User: What surface of the gliding motility protein GldC, from Bacteroidota, does this antibody Fv cover?

Target: MKTSEINFKVTVDENHLPIKIEWSAPDSGEQSECKSVMISLWDAKENNTLRIDLWTKEMTVDEMKKFFHQNIMTLTDTYVRATNDNTTADAVRTFFAQVGKDIGVLK

Starting design: VH: QVQLVQSGAEVKKPGASVKVSCKAFGYIFNNQEMHWVRQAPGQGLEWVGWINFFNGNPNYAQKFQGRVTMTRDTSISTAYMELSRLRSDDTAVYYCAREGEFDPYQLIWGQGTMVTVSS VL: DIQMTQSPSSVSASVGDRVTIACRASESVDFALNWYQQRPGKAPQLLIYAADNLDSGVPSRFSGSGSGTDFTLTINSLQPEDFATYYCQQLFSTYSTFGGGTKLEIK

The two are predicted to dock like this:
Amino acid sequence: MKTSEINFKVTVDENHLPIKIEWSAPDSGEQSECKSVMISLWDAKENNTLRIDLWTKEMTVDEMKKFFHQNIMTLTDTYVRATNDNTTADAVRTFFAQVGKDIGVLK
Amino acid sequence: QVQLVQSGAEVKKPGASVKVSCKAFGYIFNNQEMHWVRQAPGQGLEWVGWINFFNGNPNYAQKFQGRVTMTRDTSISTAYMELSRLRSDDTAVYYCAREGEFDPYQLIWGQGTMVTVSS
Amino acid sequence: DIQMTQSPSSVSASVGDRVTIACRASESVDFALNWYQQRPGKAPQLLIYAADNLDSGVPSRFSGSGSGTDFTLTINSLQPEDFATYYCQQLFSTYSTFGGGTKLEIK
């Protein structure tokens, strides 16, 4: 199998605000709901990052803070995986561990 | 669902090398980190290192620097850990553990490979 | 390396008891903390990942909490199959480390 799909379905209300986000990965059998999705795409033609960032009306500020913090940490892991630049990654992790305390997602 | 199958038990003499394999099945993408962990009899878990399956770059615990080599063969979805200049205190069960498809902290473990080092 | 200290090293308890096991990191590991159960003669099994997420198929009597340096695994209403050794693992640093383990024994 050479092609795999990851699908997102977004339901909006009468004012076009997201109220439900469903995702699936058919090849893995995974299917679930989420309150937010953040997609970053590297456009090789323009050498630029494109983003699709959505969240439902039920996503709270505190949930968004946690989501933001976890995104930074997991993106840093991806950076190390791709570059093997552990020095930069450790600096990012240290700084954002402090940010996590400052915004109240860490104790 | 991802599954990891490791090679069979090994018996080695001090000073020899051992190479343990870990083959992955049921993944969508083959670019996750593969960790190696060992456990000596009656002892706790000890992290040995990890290898990036996509580009082959490893990171080793300092204790194993110079004695361990981690490699992979993407064509057969297999990671390898080779430990050289074996000592009796290298006797342990060696596990591979792979990052989950959608969460890097949701590790999936192999069944373990017993390596016995005895004279 | 980040040192992970588990306490207690062993605990005796009866079926039906509530047990807590602590894991303390020598420096912040943010949310990047896993818990494992290892029954005698068996491979370790993931229970909790990223501090508070139950792995698939793990009974709801298990829960994880904490962030930064202090983490807790809680088992509500112990069952006979829960008598095992429990380990924590940090995945924050490039160089992962485990706690020394906590052996849970039948009283």

Advisor: It covers a largely helical face, plus neighbouring strands and loops. All structures and binding effects here are computed, not measured. H: and L: mark the antibody's heavy and light chains, and unprefixed residues belong to the target. Numbering is sequential along each chain. Each round is compared with the incumbent, the best design so far.

User: What is the expected affinity change for I to Q at position H:28 with E to A at H:33?

Advisor: A predicted increase, making this the incumbent. In CDR-H1, H:I28 rests against S28, whereas glutamine reaches S4 and D27 and hydrogen-bonds to S28 and the E5 backbone. H:33 only grazes R81 either way. A polar side chain plausibly suits this polar edge, but either replacement could be responsible.

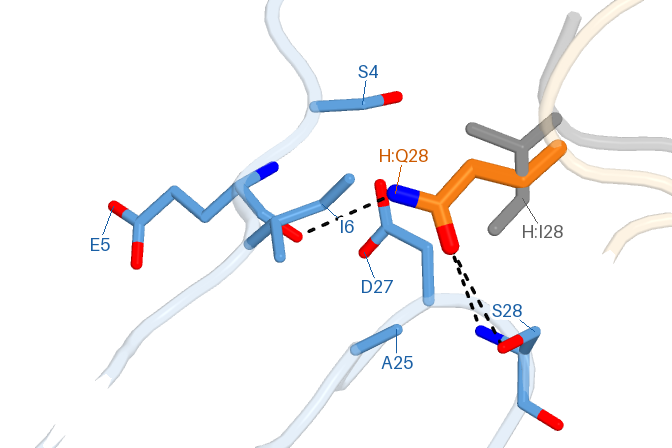
I to Q at H:28 near S4, E5, D27 and S28, with the old side chain gray, the new orange and target residues blue. Here and below, any dashes link polar atoms that lie close in one sampled model; the text follows the consensus of the predictions, so the two can differ.

User: Should I expect N to W at position H:59 to leave binding intact, or change it?

Advisor: Change it, for the better, in the prediction, so it carries forward. This CDR-H2 residue trades a hydrogen bond to N86 for contact with V80, N84 and N86. The broad ring may bury enough surface to compensate, even though H:Y105 also loses its bond to D77.

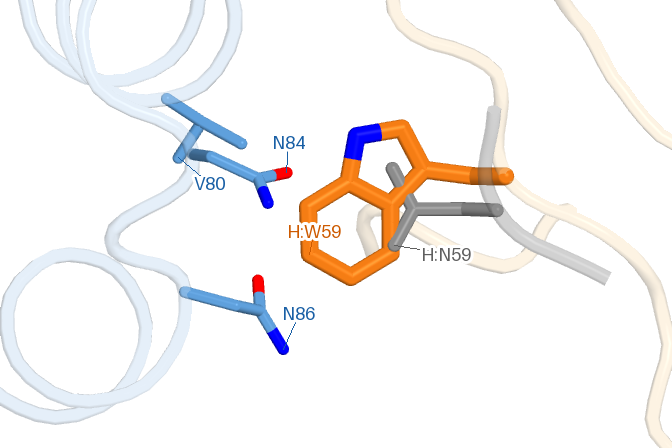
N to W at H:59, with V80, N84 and N86.

User: If N to I at position H:55 and F to V at H:102 were the only differences from the incumbent, would binding remain the same?

Advisor: No, predicted binding would fall sharply, so the incumbent stays. Isoleucine touches A82 and T83 but cannot reproduce H:N55's hydrogen bond to the R81 backbone. In CDR-H3, H:F102 covers W23, A25, S28 and E30, while the smaller valine scarcely reaches W23. Either loss could matter.

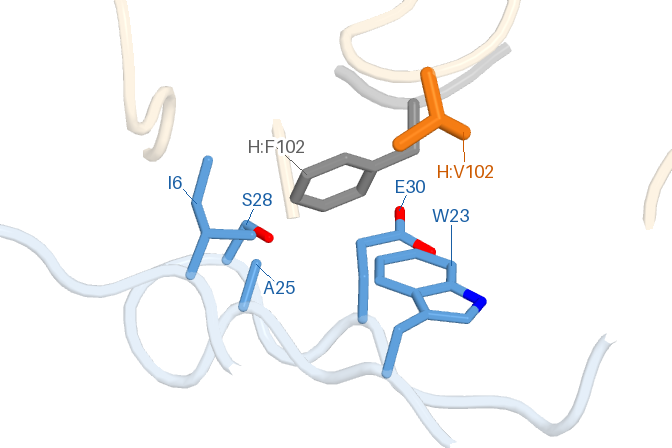
F to V at H:102, with W23, A25, S28 and E30.

User: Is the antibody a worse binder after N to D at position H:55 and F to L at L:31?

Advisor: Yes, it is predicted to bind far worse, and neither is kept. Aspartate lacks asparagine's donor group, which may explain the lost bond to the R81 backbone. In CDR-L1, leucine retains the ring's contact with L106 but loses V105.

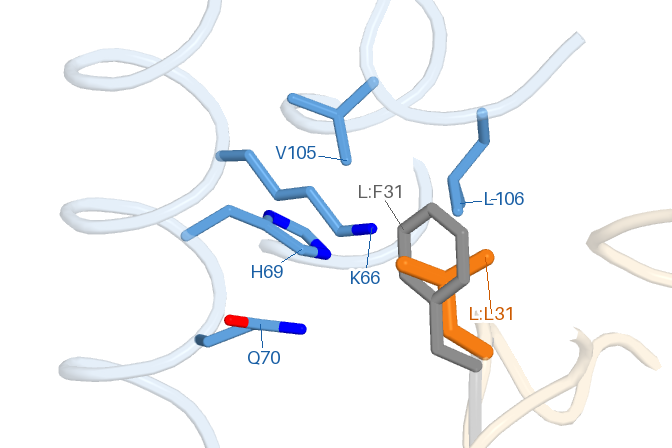
F to L at L:31, with H69, Q70, V105 and L106.

User: What affinity change is expected for D to H at position H:103?

Advisor: None to speak of is predicted, and the incumbent stands. Neither side chain makes lasting target contact from this CDR-H3 position. Nearby, H:P104 takes over from H:Y105 against T74.

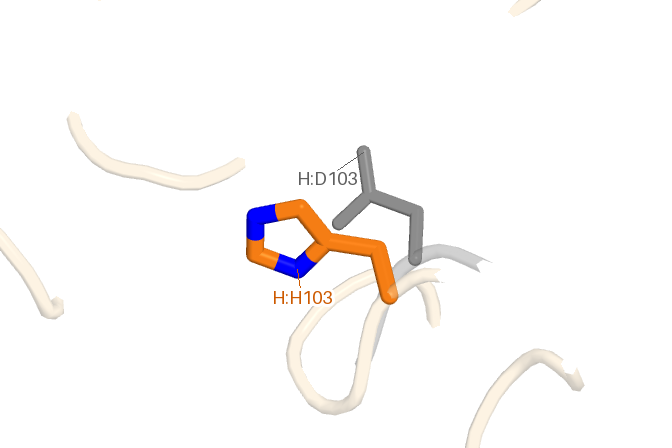
D to H at H:103, with no target residue close enough to draw.

User: Would Q to T at position H:28 with Y to F at L:95 leave binding intact, or change it?

Advisor: Leave it intact, as modelled, so neither is adopted. The shorter threonine gives up glutamine's wider contacts but still hydrogen-bonds to S28, which may suffice. In CDR-L3, either ring merely brushes N86.

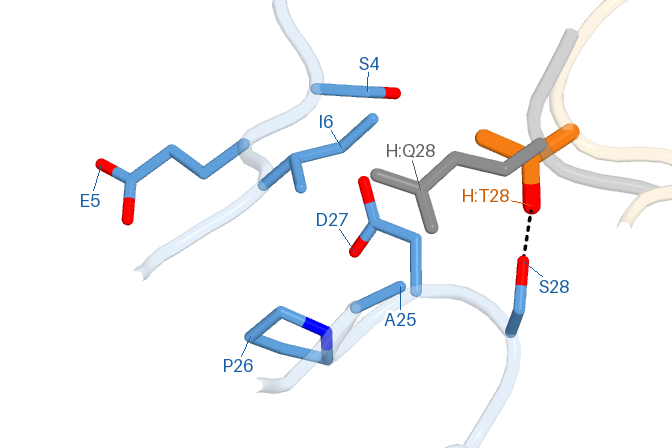
Q to T at H:28, with S4, E5, D27 and S28.

User: With only Q to F at position H:28 and N to E at H:57, would binding remain the same?

Advisor: No, a large decrease is predicted, and both are dropped. Phenylalanine cannot supply glutamine's hydrogen bonds and finds no stable contact, while neighbouring H:F29 loses S4 and I6. In CDR-H2, glutamate leans on N84, where asparagine only skims R81 and N84. The disturbed CDR-H1 is a plausible cause, though not an isolated one.

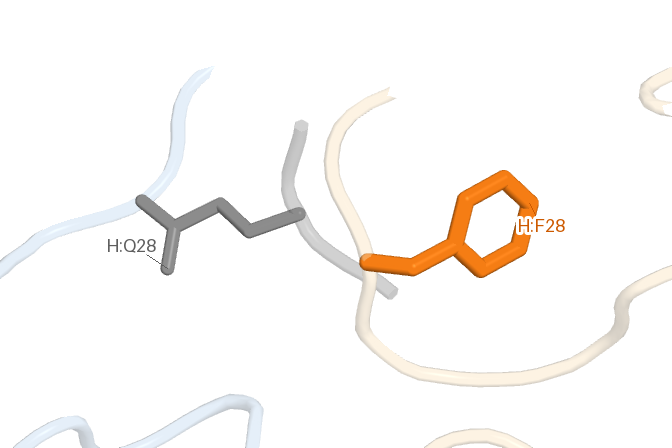
Q to F at H:28, with the old binder laid onto the new pose.

User: Is it a worse binder after P to T at position H:58 and D to H at H:103?

Advisor: No, it is predicted to bind better, and both carry forward. H:T58 just reaches N84, which proline does not, and H:103 stays clear of the target. Elsewhere, H:A33 meets R81, H:W50 meets V80 and H:N55 bonds to the A82 backbone. Since histidine alone changes little, threonine seems to make the difference, perhaps because removing proline lets CDR-H2 settle.

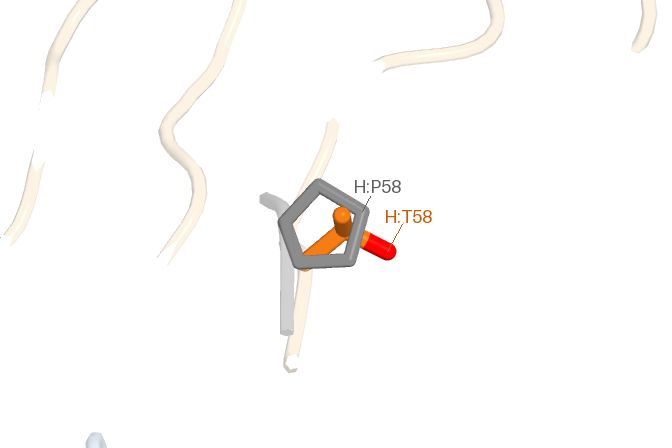
P to T at H:58, with no target residue close enough to draw.

User: What is the expected affinity change for N to L at position H:57, T to Y at H:58 and F to T at L:31?

Advisor: A computed decrease, so the incumbent remains. H:N57 now hydrogen-bonds to the R81 and A82 backbone, while leucine only lies against T83 and N84. H:Y58 adds a bond to N84 through its own backbone. L:T31 abandons the ring's contacts with H69, Q70 and M73. Together, the losses seem to outweigh the gains.

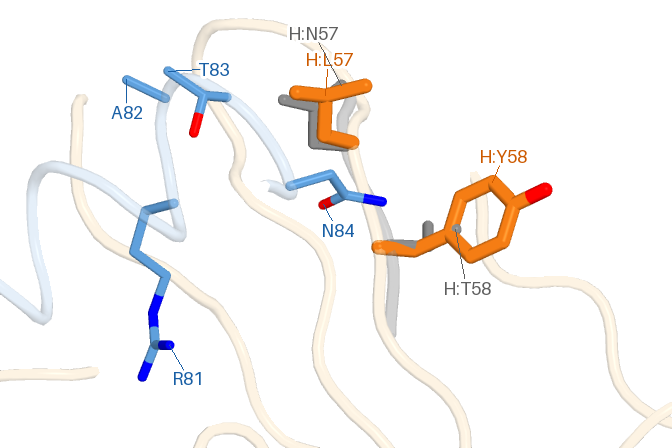
N to L at H:57 and T to Y at H:58, with R81, A82, T83 and N84.

User: Should W to M at position H:50 with N to D at H:52 leave binding intact, or change it?

Advisor: Leave it intact, by prediction, and neither is kept. In CDR-H2, methionine retains tryptophan's contact with R81 but loses V80. Aspartate stays against R81 and adds a salt bridge, possibly offsetting that loss and H:N57's reduced contacts.

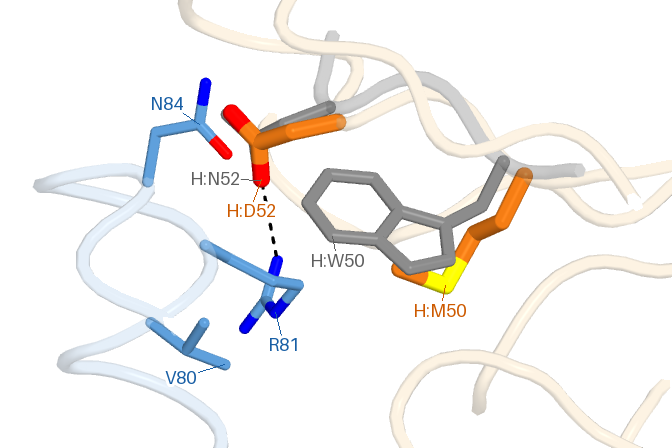
W to M at H:50 and N to D at H:52, with V80, R81 and N84.

User: If Q to T at position H:28 were the only difference, would binding remain the same?

Advisor: Yes, modelled binding would be about the same, and the incumbent holds. Contacts with S4, E5 and D27 disappear while a hydrogen bond to S28 survives, suggesting that glutamine's extra reach is dispensable.

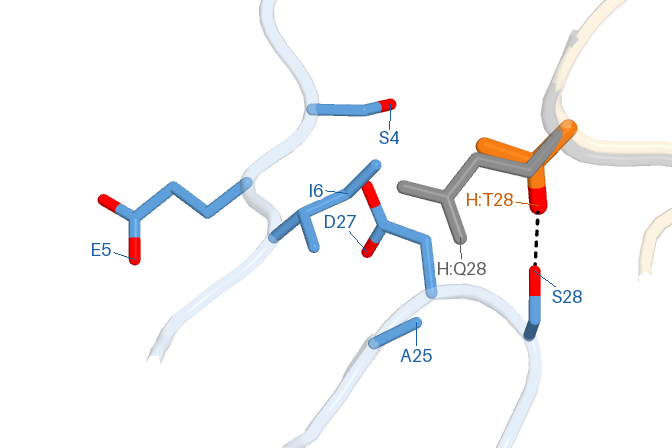
Q to T at H:28, beside S4, E5, D27 and S28.

User: Is it a worse binder after Q to T at position H:28, W to N at H:59 and G to K at H:100?

Advisor: No, predicted binding improves, and all three carry forward. H:T28 still bonds to S28, and H:N59 hydrogen-bonds to N84 and N86 in place of tryptophan's packing. H:100 makes no lasting contact either way, but its loop, CDR-H3, changes partners: H:H103 bonds to E30, H:Y105 meets T74, and H:E99 loses its salt bridge with R81. Threonine alone is neutral, and the other two effects cannot be separated.

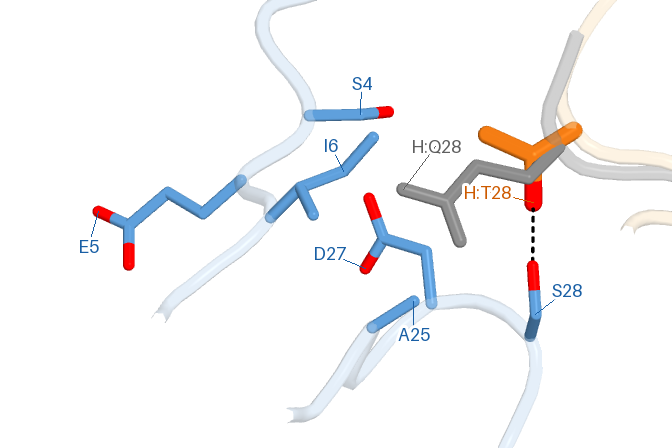
Q to T at H:28, near S4, E5, D27 and S28.

User: What affinity change is expected for F to V at position H:29, N to L at H:59 and D to S at L:30?

Advisor: A large predicted decrease, so none is kept. Valine loses the ring's hold on S4 and I6, and leucine cannot hydrogen-bond to N84 or N86. In CDR-L1, serine preserves the H69 bond and L106 contact but no longer sits against H69 and M73. Any of these losses could contribute.

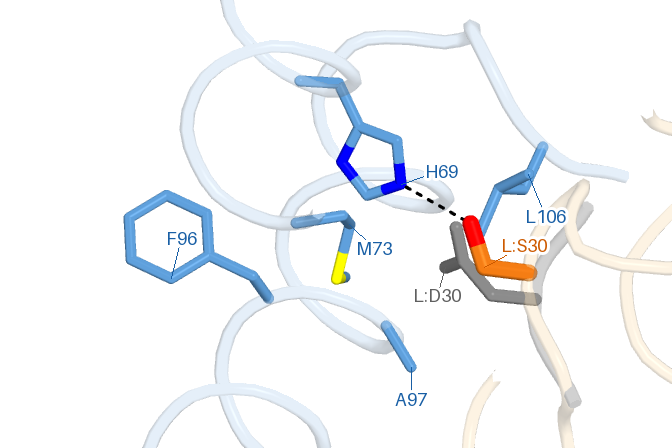
D to S at L:30, with H69, M73 and L106.

User: Should I expect F to G at position L:92 with T to N at L:94 to leave binding intact, or change it?

Advisor: Leave it intact, as computed, so the incumbent stays. In CDR-L3, glycine gives up phenylalanine's packing against M73, R93 and A97. Asparagine, like threonine, bonds to N86 and R93, and it also reaches D90. The polar gain may balance the missing ring.

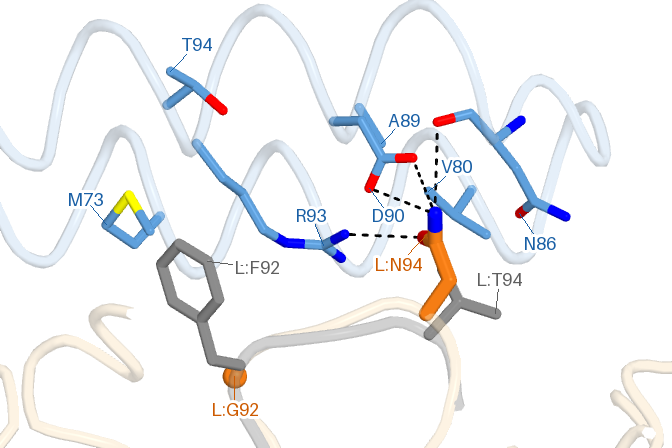
T to N at L:94 and F to G at L:92, with M73, N86, D90 and R93.

User: With only F to W at position H:29, N to V at H:55 and N to M at H:57, would binding remain the same?

Advisor: No, it is predicted to decrease, and all are dropped. Tryptophan covers S4 and I6 as phenylalanine does. Valine hardly reaches R81, and methionine rests on T83 and N84. Neither can replace the asparagines' bonds to the backbone at R81 and A82, a likely cost even though H:N52 gains one to R81.

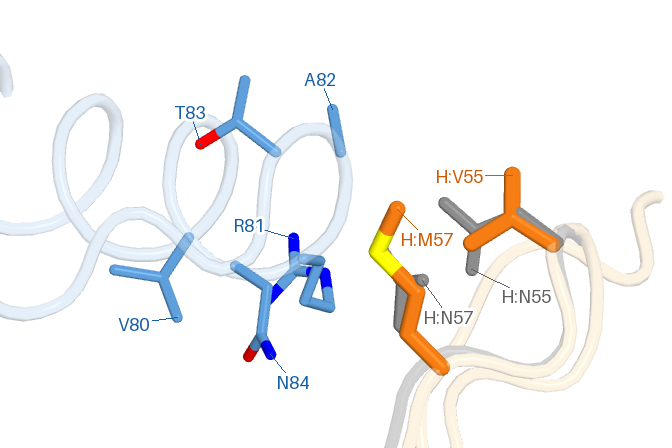
N to M at H:57 and N to V at H:55, with R81, A82, T83 and N84.

User: Is it a worse binder after T to S at position H:58, F to G at H:102 and D to S at L:30?

Advisor: Yes, far worse in the prediction, so the incumbent stands. H:58 only grazes N84 either way. Glycine removes the ring lying against W23, A25 and E30, and L:S30 again loses packing with H69 and M73. Lost surface contact at both sites may explain the drop.

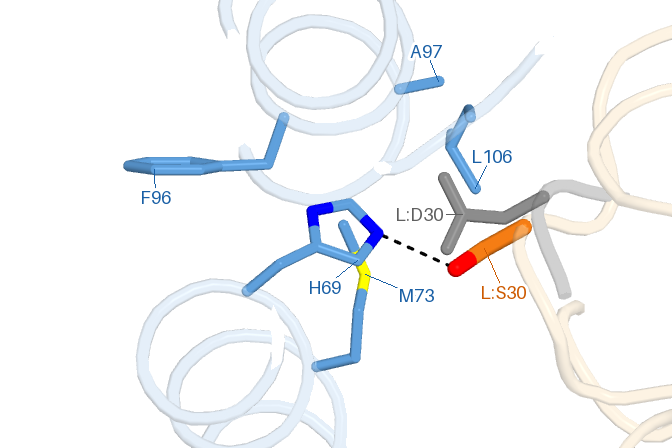
D to S at L:30, beside H69, M73 and L106.

User: Which design ranks highest overall?

Advisor: The one from round twelve: VH: QVQLVQSGAEVKKPGASVKVSCKAFGYTFNNQAMHWVRQAPGQGLEWVGWINFFNGNTNYAQKFQGRVTMTRDTSISTAYMELSRLRSDDTAVYYCAREKEFHPYQLIWGQGTMVTVSS VL: DIQMTQSPSSVSASVGDRVTIACRASESVDFALNWYQQRPGKAPQLLIYAADNLDSGVPSRFSGSGSGTDFTLTINSLQPEDFATYYCQQLFSTYSTFGGGTKLEIK

It is predicted to bind far better than the start, with a confidently modelled interface. It differs by H:T28, H:A33, H:T58, H:K100 and H:H103.

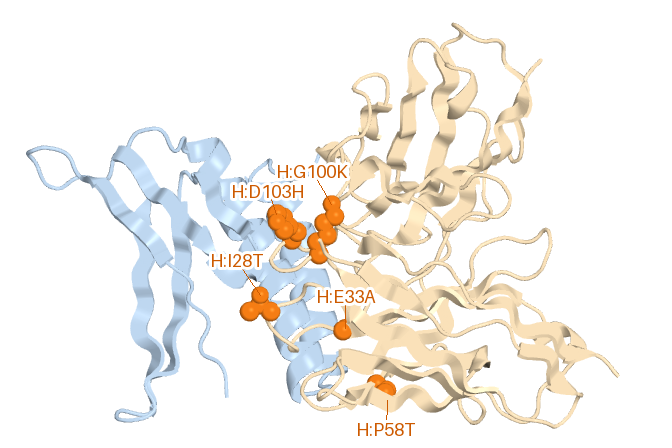
The whole final complex, target pale blue and binder pale orange, with side chains that differ from the start as orange spheres.

User: What does this target want from a binder?

Advisor: The predictions favor aromatic rings at H:102 against W23, at H:29 against S4 and I6, and at L:31 against H69, Q70 and M73, with aspartate beside it at L:30. They favor asparagines at H:55 and H:57 for the backbone of R81 and A82, and glutamine or threonine at H:28 to bond with S28. Threonine fares better than proline at H:58, while H:59 can meet N84 and N86 with tryptophan or asparagine. The pairs H:50 with H:52 and L:92 with L:94 tolerate trading some packing for polar contacts.

Most of this evidence comes from combined replacements, so individual roles remain inferences. The predictions argue against shrinking the rings at H:29, H:102 and L:31, and against hydrophobic side chains where H:28, H:55 and H:57 offer hydrogen bonds.